Antibody Fv design against a DUF3775 domain-containing protein from Ectothiorhodospiraceae

Target: MLQISPNLVCWFISHVREFHAQEDVMLPDEPDHQNETWIDEALEEHADNVVYLELKNTVEELEPELQANMVALMWLGRGDYSEDEWDLALEEAKSNWTPRTADYLLATPMGADYLAEGLAMLGHSCEDD

Starting heavy chain (HC) and light chain (LC), each numbered sequentially: VH: QVQLVQSGSELKKPGASVKVSCKASGYDFTSHNMHWVRQAPGQGLEWMGWIDVPYETETYADDFKGRFVFSLDTSVSTAYLQISSLKAEDTAVYYCARRDRRKYVLDYWGQGTLVTVSS VL: DIVMTQSPLSLPVTPGEPASISCKSSQSYLSNDNGEYYIAWYLQKPGQSPQLLIYWANNRFSGVPDRFSGSGSGTDFTLKISRVEAEDVGVYYCKQDIFDHAFGQGTKLEIK

A model of the two together, with the target as the first chain:
Amino acid sequence: MLQISPNLVCWFISHVREFHAQEDVMLPDEPDHQNETWIDEALEEHADNVVYLELKNTVEELEPELQANMVALMWLGRGDYSEDEWDLALEEAKSNWTPRTADYLLATPMGADYLAEGLAMLGHSCEDD
Amino acid sequence: QVQLVQSGSELKKPGASVKVSCKASGYDFTSHNMHWVRQAPGQGLEWMGWIDVPYETETYADDFKGRFVFSLDTSVSTAYLQISSLKAEDTAVYYCARRDRRKYVLDYWGQGTLVTVSS
Amino acid sequence: DIVMTQSPLSLPVTPGEPASISCKSSQSYLSNDNGEYYIAWYLQKPGQSPQLLIYWANNRFSGVPDRFSGSGSGTDFTLKISRVEAEDVGVYYCKQDIFDHAFGQGTKLEIK
């Protein structure tokens, strides 16, 4: 089932919300996991952003399998898959994995909300502050 | 310089348990995951899985789900492999190997720990 | 699951002559931003632990002599040694680095 720690995902959710709330952060409408030019354009201004760099480093320290868990979780919460299709979502996330997966997660405007919904669909919650 | 120093060889009877240690030095232990690889006598290399450092999330290859447990003690920069209910077919050399963060290769390996299980 | 198939499995070589080892994956795998595949080559010398030789299919790891080279794309990868030396004996493994984590069966290089 879910391999990545829900607590780590919850940490990521709160920090992505912090990053997206900054005044000078501009995000695209519909990010594409495979479109690296889009990712570069969305995030090029944030190479020195401390919150961005911390989030990116934390995700990139994860094995690609766990990065794929985060993407699949986001796709669940986005409505692309139902909760009984977790294995399908995960296999698709593995098939589409790139070394820019952290940036894809960070660039997705509703990413935090999608991740939170995906966790809830799998029976996890970030309500424990 | 990166080093992974493993505990010494073990001779065990079937049904016993063993805990292999892998002490890391020369780098920030929390910045790289640790993989484990098995090599049975006269055989090739077999990937067993990894443990995230420092998050302690373990992933096991299918053949190693159950009796094999990875763990950490980050205070002493050490990863562990524990094998319970030892069987004769667990006789092998067990390697720890550091996972490169970006290249995703196993760039530095321990010297190996021979575990022998015999009646 | 991805299977990595090496050939030959045994490779006797005269010192000073070239050697070539093939590694084929059962399906094409992921590449990095530069189109470089996540395939590595390891050497296990007699009585030693494995050591990394090649990463991303064609990049030599630090300290690896330039007589070693890697190439390939898609499903077909090759390790070449331009002039085999006595210290090159051992078992060579290719490995897929991400997701399926598959090692090839190994190719034992021996001096004739």

All structures here are computer models, and every effect on binding is predicted from them rather than measured.

Trial 1. HC Tyr55Trp and LC Leu30Asn come first, and predicted binding improves. In CDR-H2, the larger ring keeps target Leu8 and exchanges Leu62 for Trp11 and Thr58. In CDR-L1, leucine only grazes target Lys94 and Ser95, whereas asparagine hydrogen-bonds to their backbone and that of Trp97. Either change could explain the gain, and both are kept.

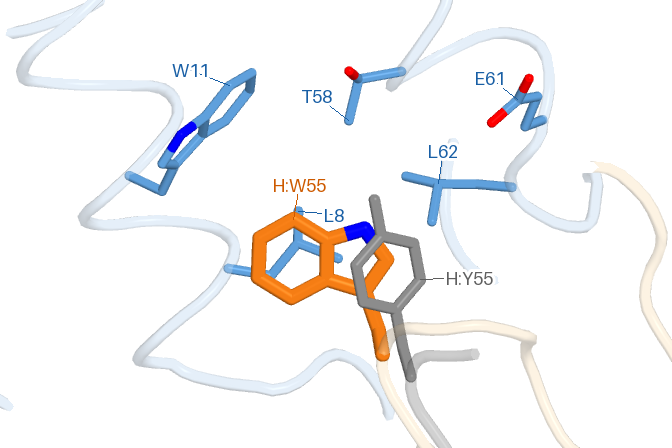
HC Tyr55Trp, with the old side chain gray, the new one orange, and target residues including Leu8, Trp11 and Thr58 blue. Dashes in these pictures mark polar contacts in a single prediction; some don't hold up in repeat predictions, and the text doesn't count them.

Trial 2. With HC Tyr104Asp and LC His101Asn, the binder is expected to underperform the best design so far. The CDR-H3 tyrosine lies against target Pro64 and Trp97, while aspartate reaches only Pro64 and brings negative charge to an acidic surface, a plausible cost. In CDR-L3, asparagine loses histidine's hydrogen bond to target Glu65. Neither mutation is kept.

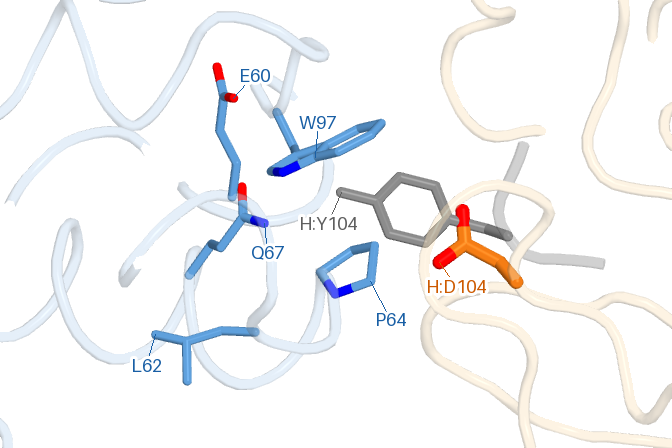
HC Tyr104Asp with target Glu60, Pro64 and Trp97.

Trial 3. The HC Tyr104Phe and LC Asn32Gly variant shows essentially unchanged predicted binding. Phenylalanine preserves the packing on target Pro64 and Trp97, suggesting that the hydroxyl is dispensable. Glycine gives up only a glancing contact with target Pro99. The best design so far stands.

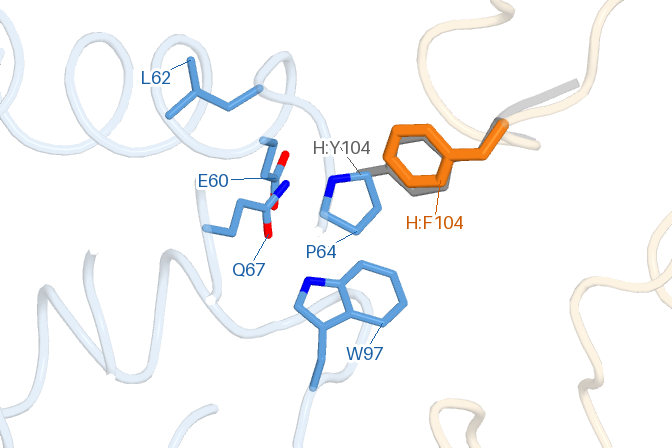
HC Tyr104Phe with target Pro64, Gln67 and Trp97.

Trial 4. For HC Thr57Val with HC Arg101Leu, the computed verdict is an equivalent binder. Threonine skims target Gln3 and Ser5, whereas valine settles against Leu66. Leucine replaces arginine's salt bridge to target Glu61 with packing on Glu61 and Glu63. That bridge may be worth little, or the new packing may offset its loss. Neither mutation is adopted.

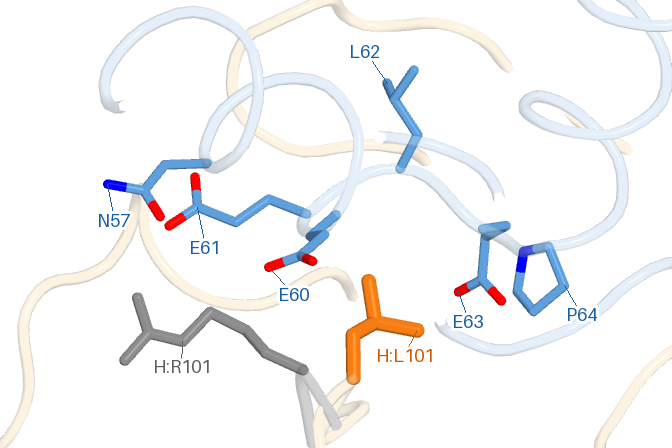
HC Arg101Leu with target Glu61 and Glu63.

Trial 5. Next are HC Ser31Tyr and HC Thr59Val, and predicted binding holds. Serine in CDR-H1 has no stable contact, and tyrosine merely brushes target Glu61. Valine, like threonine, just reaches target Gln3. Both positions seem too peripheral to matter much, and both mutations are dropped.

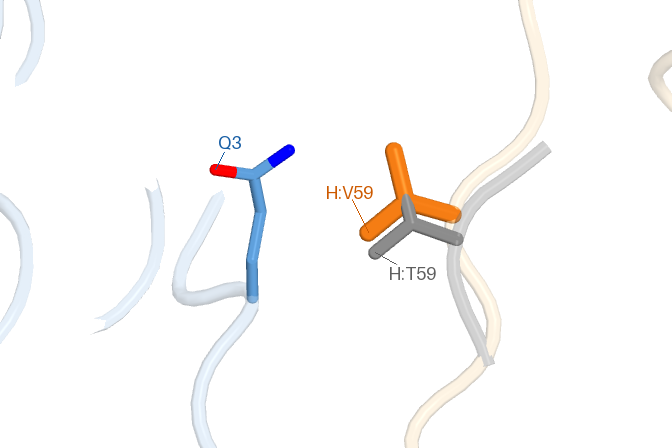
HC Thr59Val with target Gln3.

Trial 6. Given HC Ser31Val and HC Arg99His, the model has the binder falling behind the best design so far. Valine only grazes target Glu61. Histidine, shorter than arginine and mostly neutral, hydrogen-bonds to target Glu63 in place of a salt bridge. HC Asn33 also loses its hydrogen bond to Glu63, and HC Arg101 its bridge to Glu61. Weaker pairing with these acids is the likely cause, and the pair is discarded.

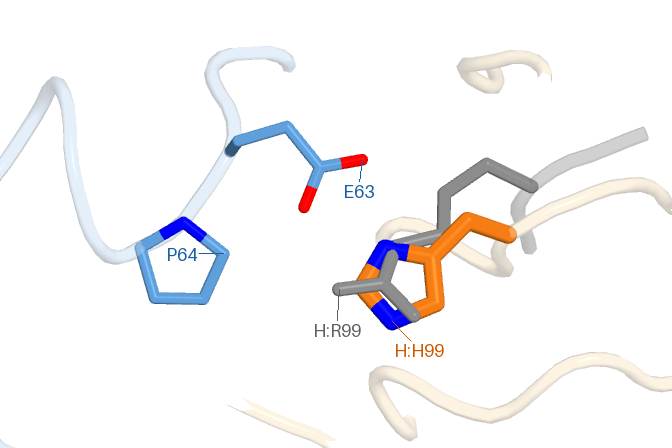
HC Arg99His with target Glu63 and Pro64.

Trial 7. The HC Ser31Thr and LC Ile98Met variant shows about the same modelled binding. Threonine makes only marginal contact with target Glu61. Methionine covers target Pro64 and Trp97 as isoleucine does, so this CDR-L3 position appears to accept different hydrophobic shapes. Nothing is carried forward.

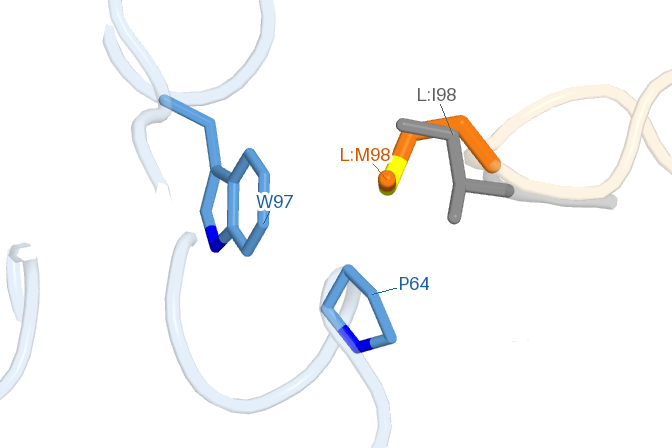
LC Ile98Met with target Pro64 and Trp97.

Trial 8. For HC Asp52Tyr with LC Phe99Glu, the prediction is a severely impaired binder. Tyrosine turns aspartate's faint contacts into packing on target Glu61 and Leu62. Phenylalanine, however, lies against target Pro64, Glu65, Lys94 and Trp97, with a backbone hydrogen bond to Glu65. Glutamate retains only Lys94 and puts its charge near target Glu91. Lost packing and repulsion probably dominate, although the mutations are not separated. Both are rejected.

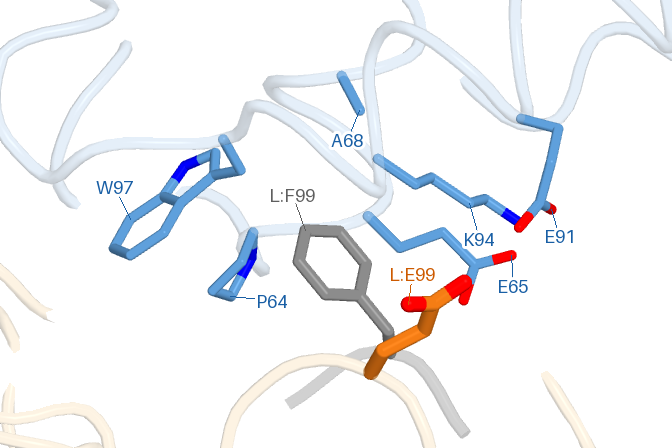
LC Phe99Glu with target Pro64, Glu65, Glu91, Lys94 and Trp97.

Trial 9. Here the mutations are HC Tyr104Leu and LC His101Gln, and computed binding stays level. Leucine keeps target Pro64 and trades Trp97 for Glu63, while glutamine loses the hydrogen bond to Glu65. The binder shifts, and HC His35 and HC Arg101 lose their bonds to target Glu63 and Glu61. The contacts do not explain this tolerance, but it hints that aspartate's charge mattered in trial 2. Neither mutation is retained.

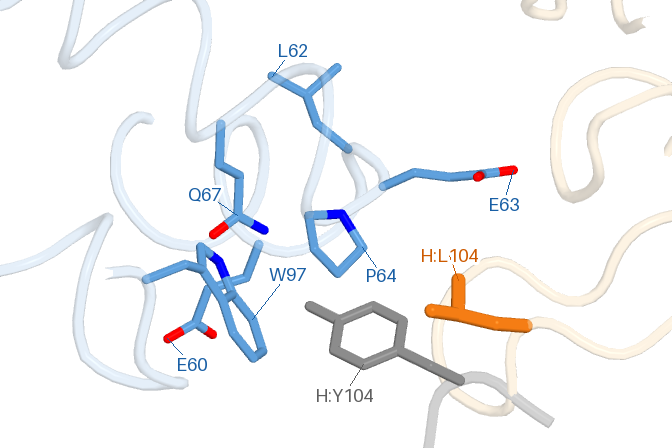
HC Tyr104Leu with target Glu63, Pro64 and Trp97.

Trial 10. As long as LC Tyr29Arg and LC His101Gln are included, the binder is predicted to outbind the best design so far. Arginine in CDR-L1 converts a hydrogen bond with target Glu91 into a salt bridge. Glutamine leaves target Glu65 and only skims Glu63, while HC Asp52 and HC Thr57 gain packing on target Leu66. The charge pair is the more apparent explanation, though it is not tested alone. Both mutations are kept.

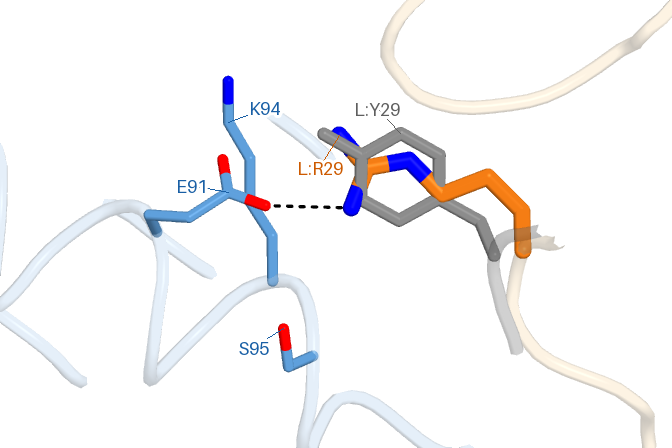
LC Tyr29Arg with target Glu91, Lys94 and Ser95.

Trial 11. The HC Arg101Ser and LC Ile98Leu variant shows improved predicted binding. Serine still touches target Glu61 but forms no salt bridge, and leucine contacts target Pro64 and Trp97 just as isoleucine does. These contacts offer no clear reason for the gain, although the Glu61 bridge again appears dispensable. Both mutations join the best design so far.

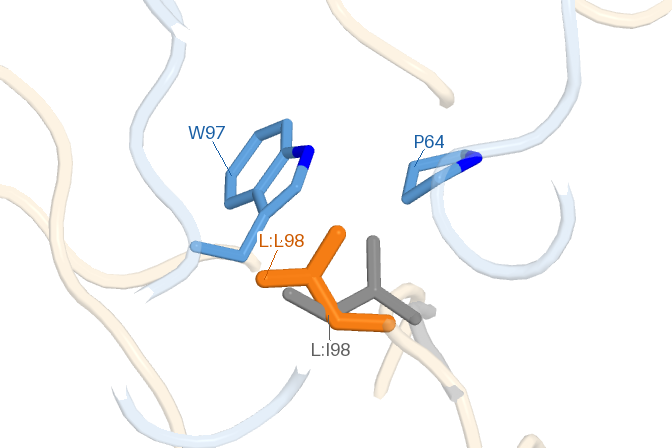
LC Ile98Leu with target Pro64 and Trp97.

Trial 12. For LC Tyr38Lys with LC Phe99Tyr, the model's verdict is an impaired binder. Lysine abandons tyrosine's packing on target Trp97. The new tyrosine touches target Lys94 and hydrogen-bonds to its backbone, but loses Pro64, Glu65 and Trp97. LC Asn30 also loses two backbone hydrogen bonds to the target. Removing two rings from Trp97 is plausibly costly, and the pair is set aside.

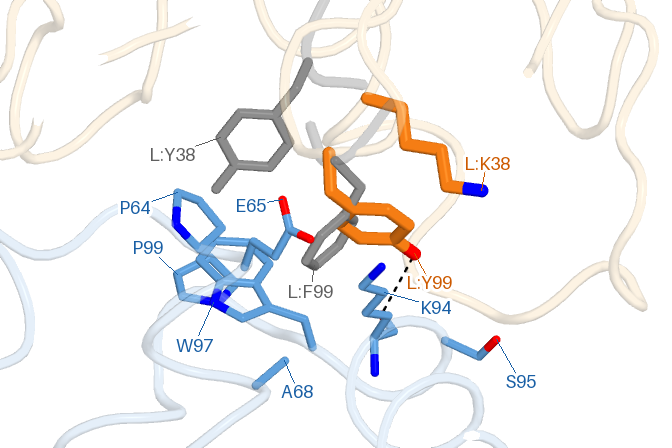
LC Phe99Tyr and LC Tyr38Lys with target Pro64, Glu65, Lys94 and Trp97.

Trial 13. LC Arg29Gly and LC Gln101Trp follow, and predicted binding worsens. Glycine removes the salt bridge to target Glu91, and LC Asn30 stops packing on target Trp97. Tryptophan finds no lasting contact where glutamine had only a slight one. This supports a role for the arginine, though the bulky ring may share the blame. Neither mutation stays.

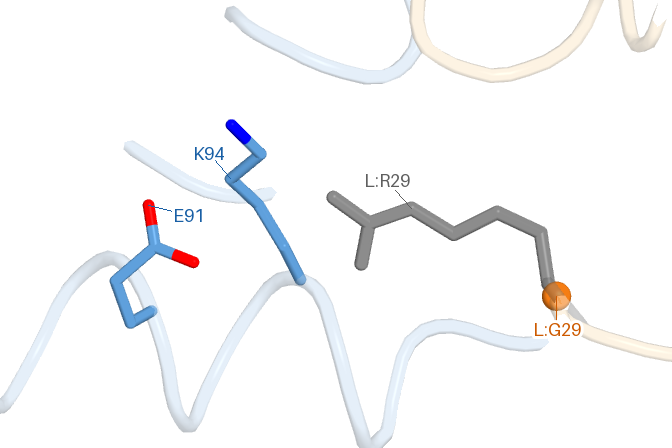
LC Arg29Gly with target Glu91 and Lys94.

Trial 14. With HC Thr57Ile and LC Leu98Val, the binder is expected to track the best design so far closely. Isoleucine keeps target Leu66 and adds Ser5, while the shorter valine keeps target Pro64 but no longer reaches Trp97. The gain and loss may cancel, and neither mutation is taken up.

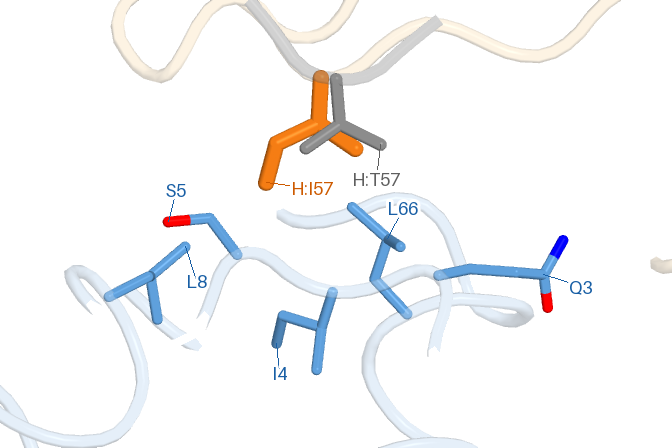
HC Thr57Ile with target Ser5, Leu8 and Leu66.

Trial 15. The HC Arg99Tyr and LC Phe99Arg variant shows greatly reduced predicted binding. It removes both the salt bridge to target Glu63 and the ring lying against Pro64, Glu65, Lys94 and Trp97. The model cannot place this binder reliably, so its new contacts are unknown. Losing two anchors at once is a reasonable explanation, and both mutations are rejected.

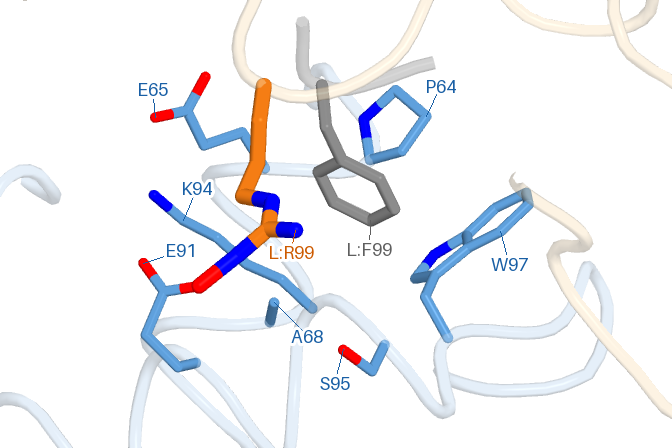
LC Phe99Arg with target Pro64, Glu65, Lys94 and Trp97.

The best design overall comes from trial 11 and carries HC Tyr55Trp and Arg101Ser with LC Tyr29Arg, Leu30Asn, Ile98Leu and His101Gln. It is predicted to bind far better than the starting design, and its interface is modelled with confidence.

Final sequences: VH: QVQLVQSGSELKKPGASVKVSCKASGYDFTSHNMHWVRQAPGQGLEWMGWIDVPWETETYADDFKGRFVFSLDTSVSTAYLQISSLKAEDTAVYYCARRDSRKYVLDYWGQGTLVTVSS VL: DIVMTQSPLSLPVTPGEPASISCKSSQSRNSNDNGEYYIAWYLQKPGQSPQLLIYWANNRFSGVPDRFSGSGSGTDFTLKISRVEAEDVGVYYCKQDLFDQAFGQGTKLEIK

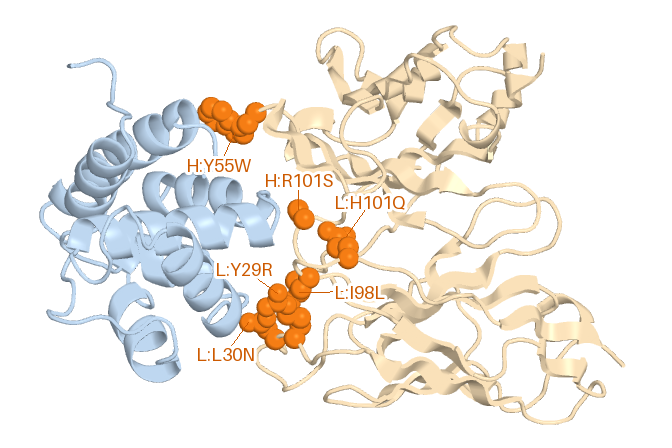
The final complex, with the target pale blue, the binder pale orange, and side chains that differ from the start as orange spheres.

Mutations come in pairs throughout, so individual roles remain inferences. The predictions favor covering target Pro64 and Trp97 with phenylalanine at LC 99, tyrosine at LC 38, an aliphatic side chain such as leucine at LC 98, and an aromatic residue or leucine at HC 104. They also favor pairing target Glu63 with HC Arg99, supported by hydrogen bonds from HC Asn33 and His35, and target Glu91 with LC Arg29. LC Asn30 suits the target backbone around Lys94, while HC Trp50 and Trp55 cover target Leu66 and the Leu8 and Trp11 patch, respectively.

The predictions disfavor acidic side chains at HC 104 or LC 99, and every variant replacing HC Arg99 or LC Phe99 fares worse. Not every target acid needs a positive partner, since serine suffices at HC 101 beside Glu61, and the changes tried at HC 31, 57 and 59 bring no predicted advantage.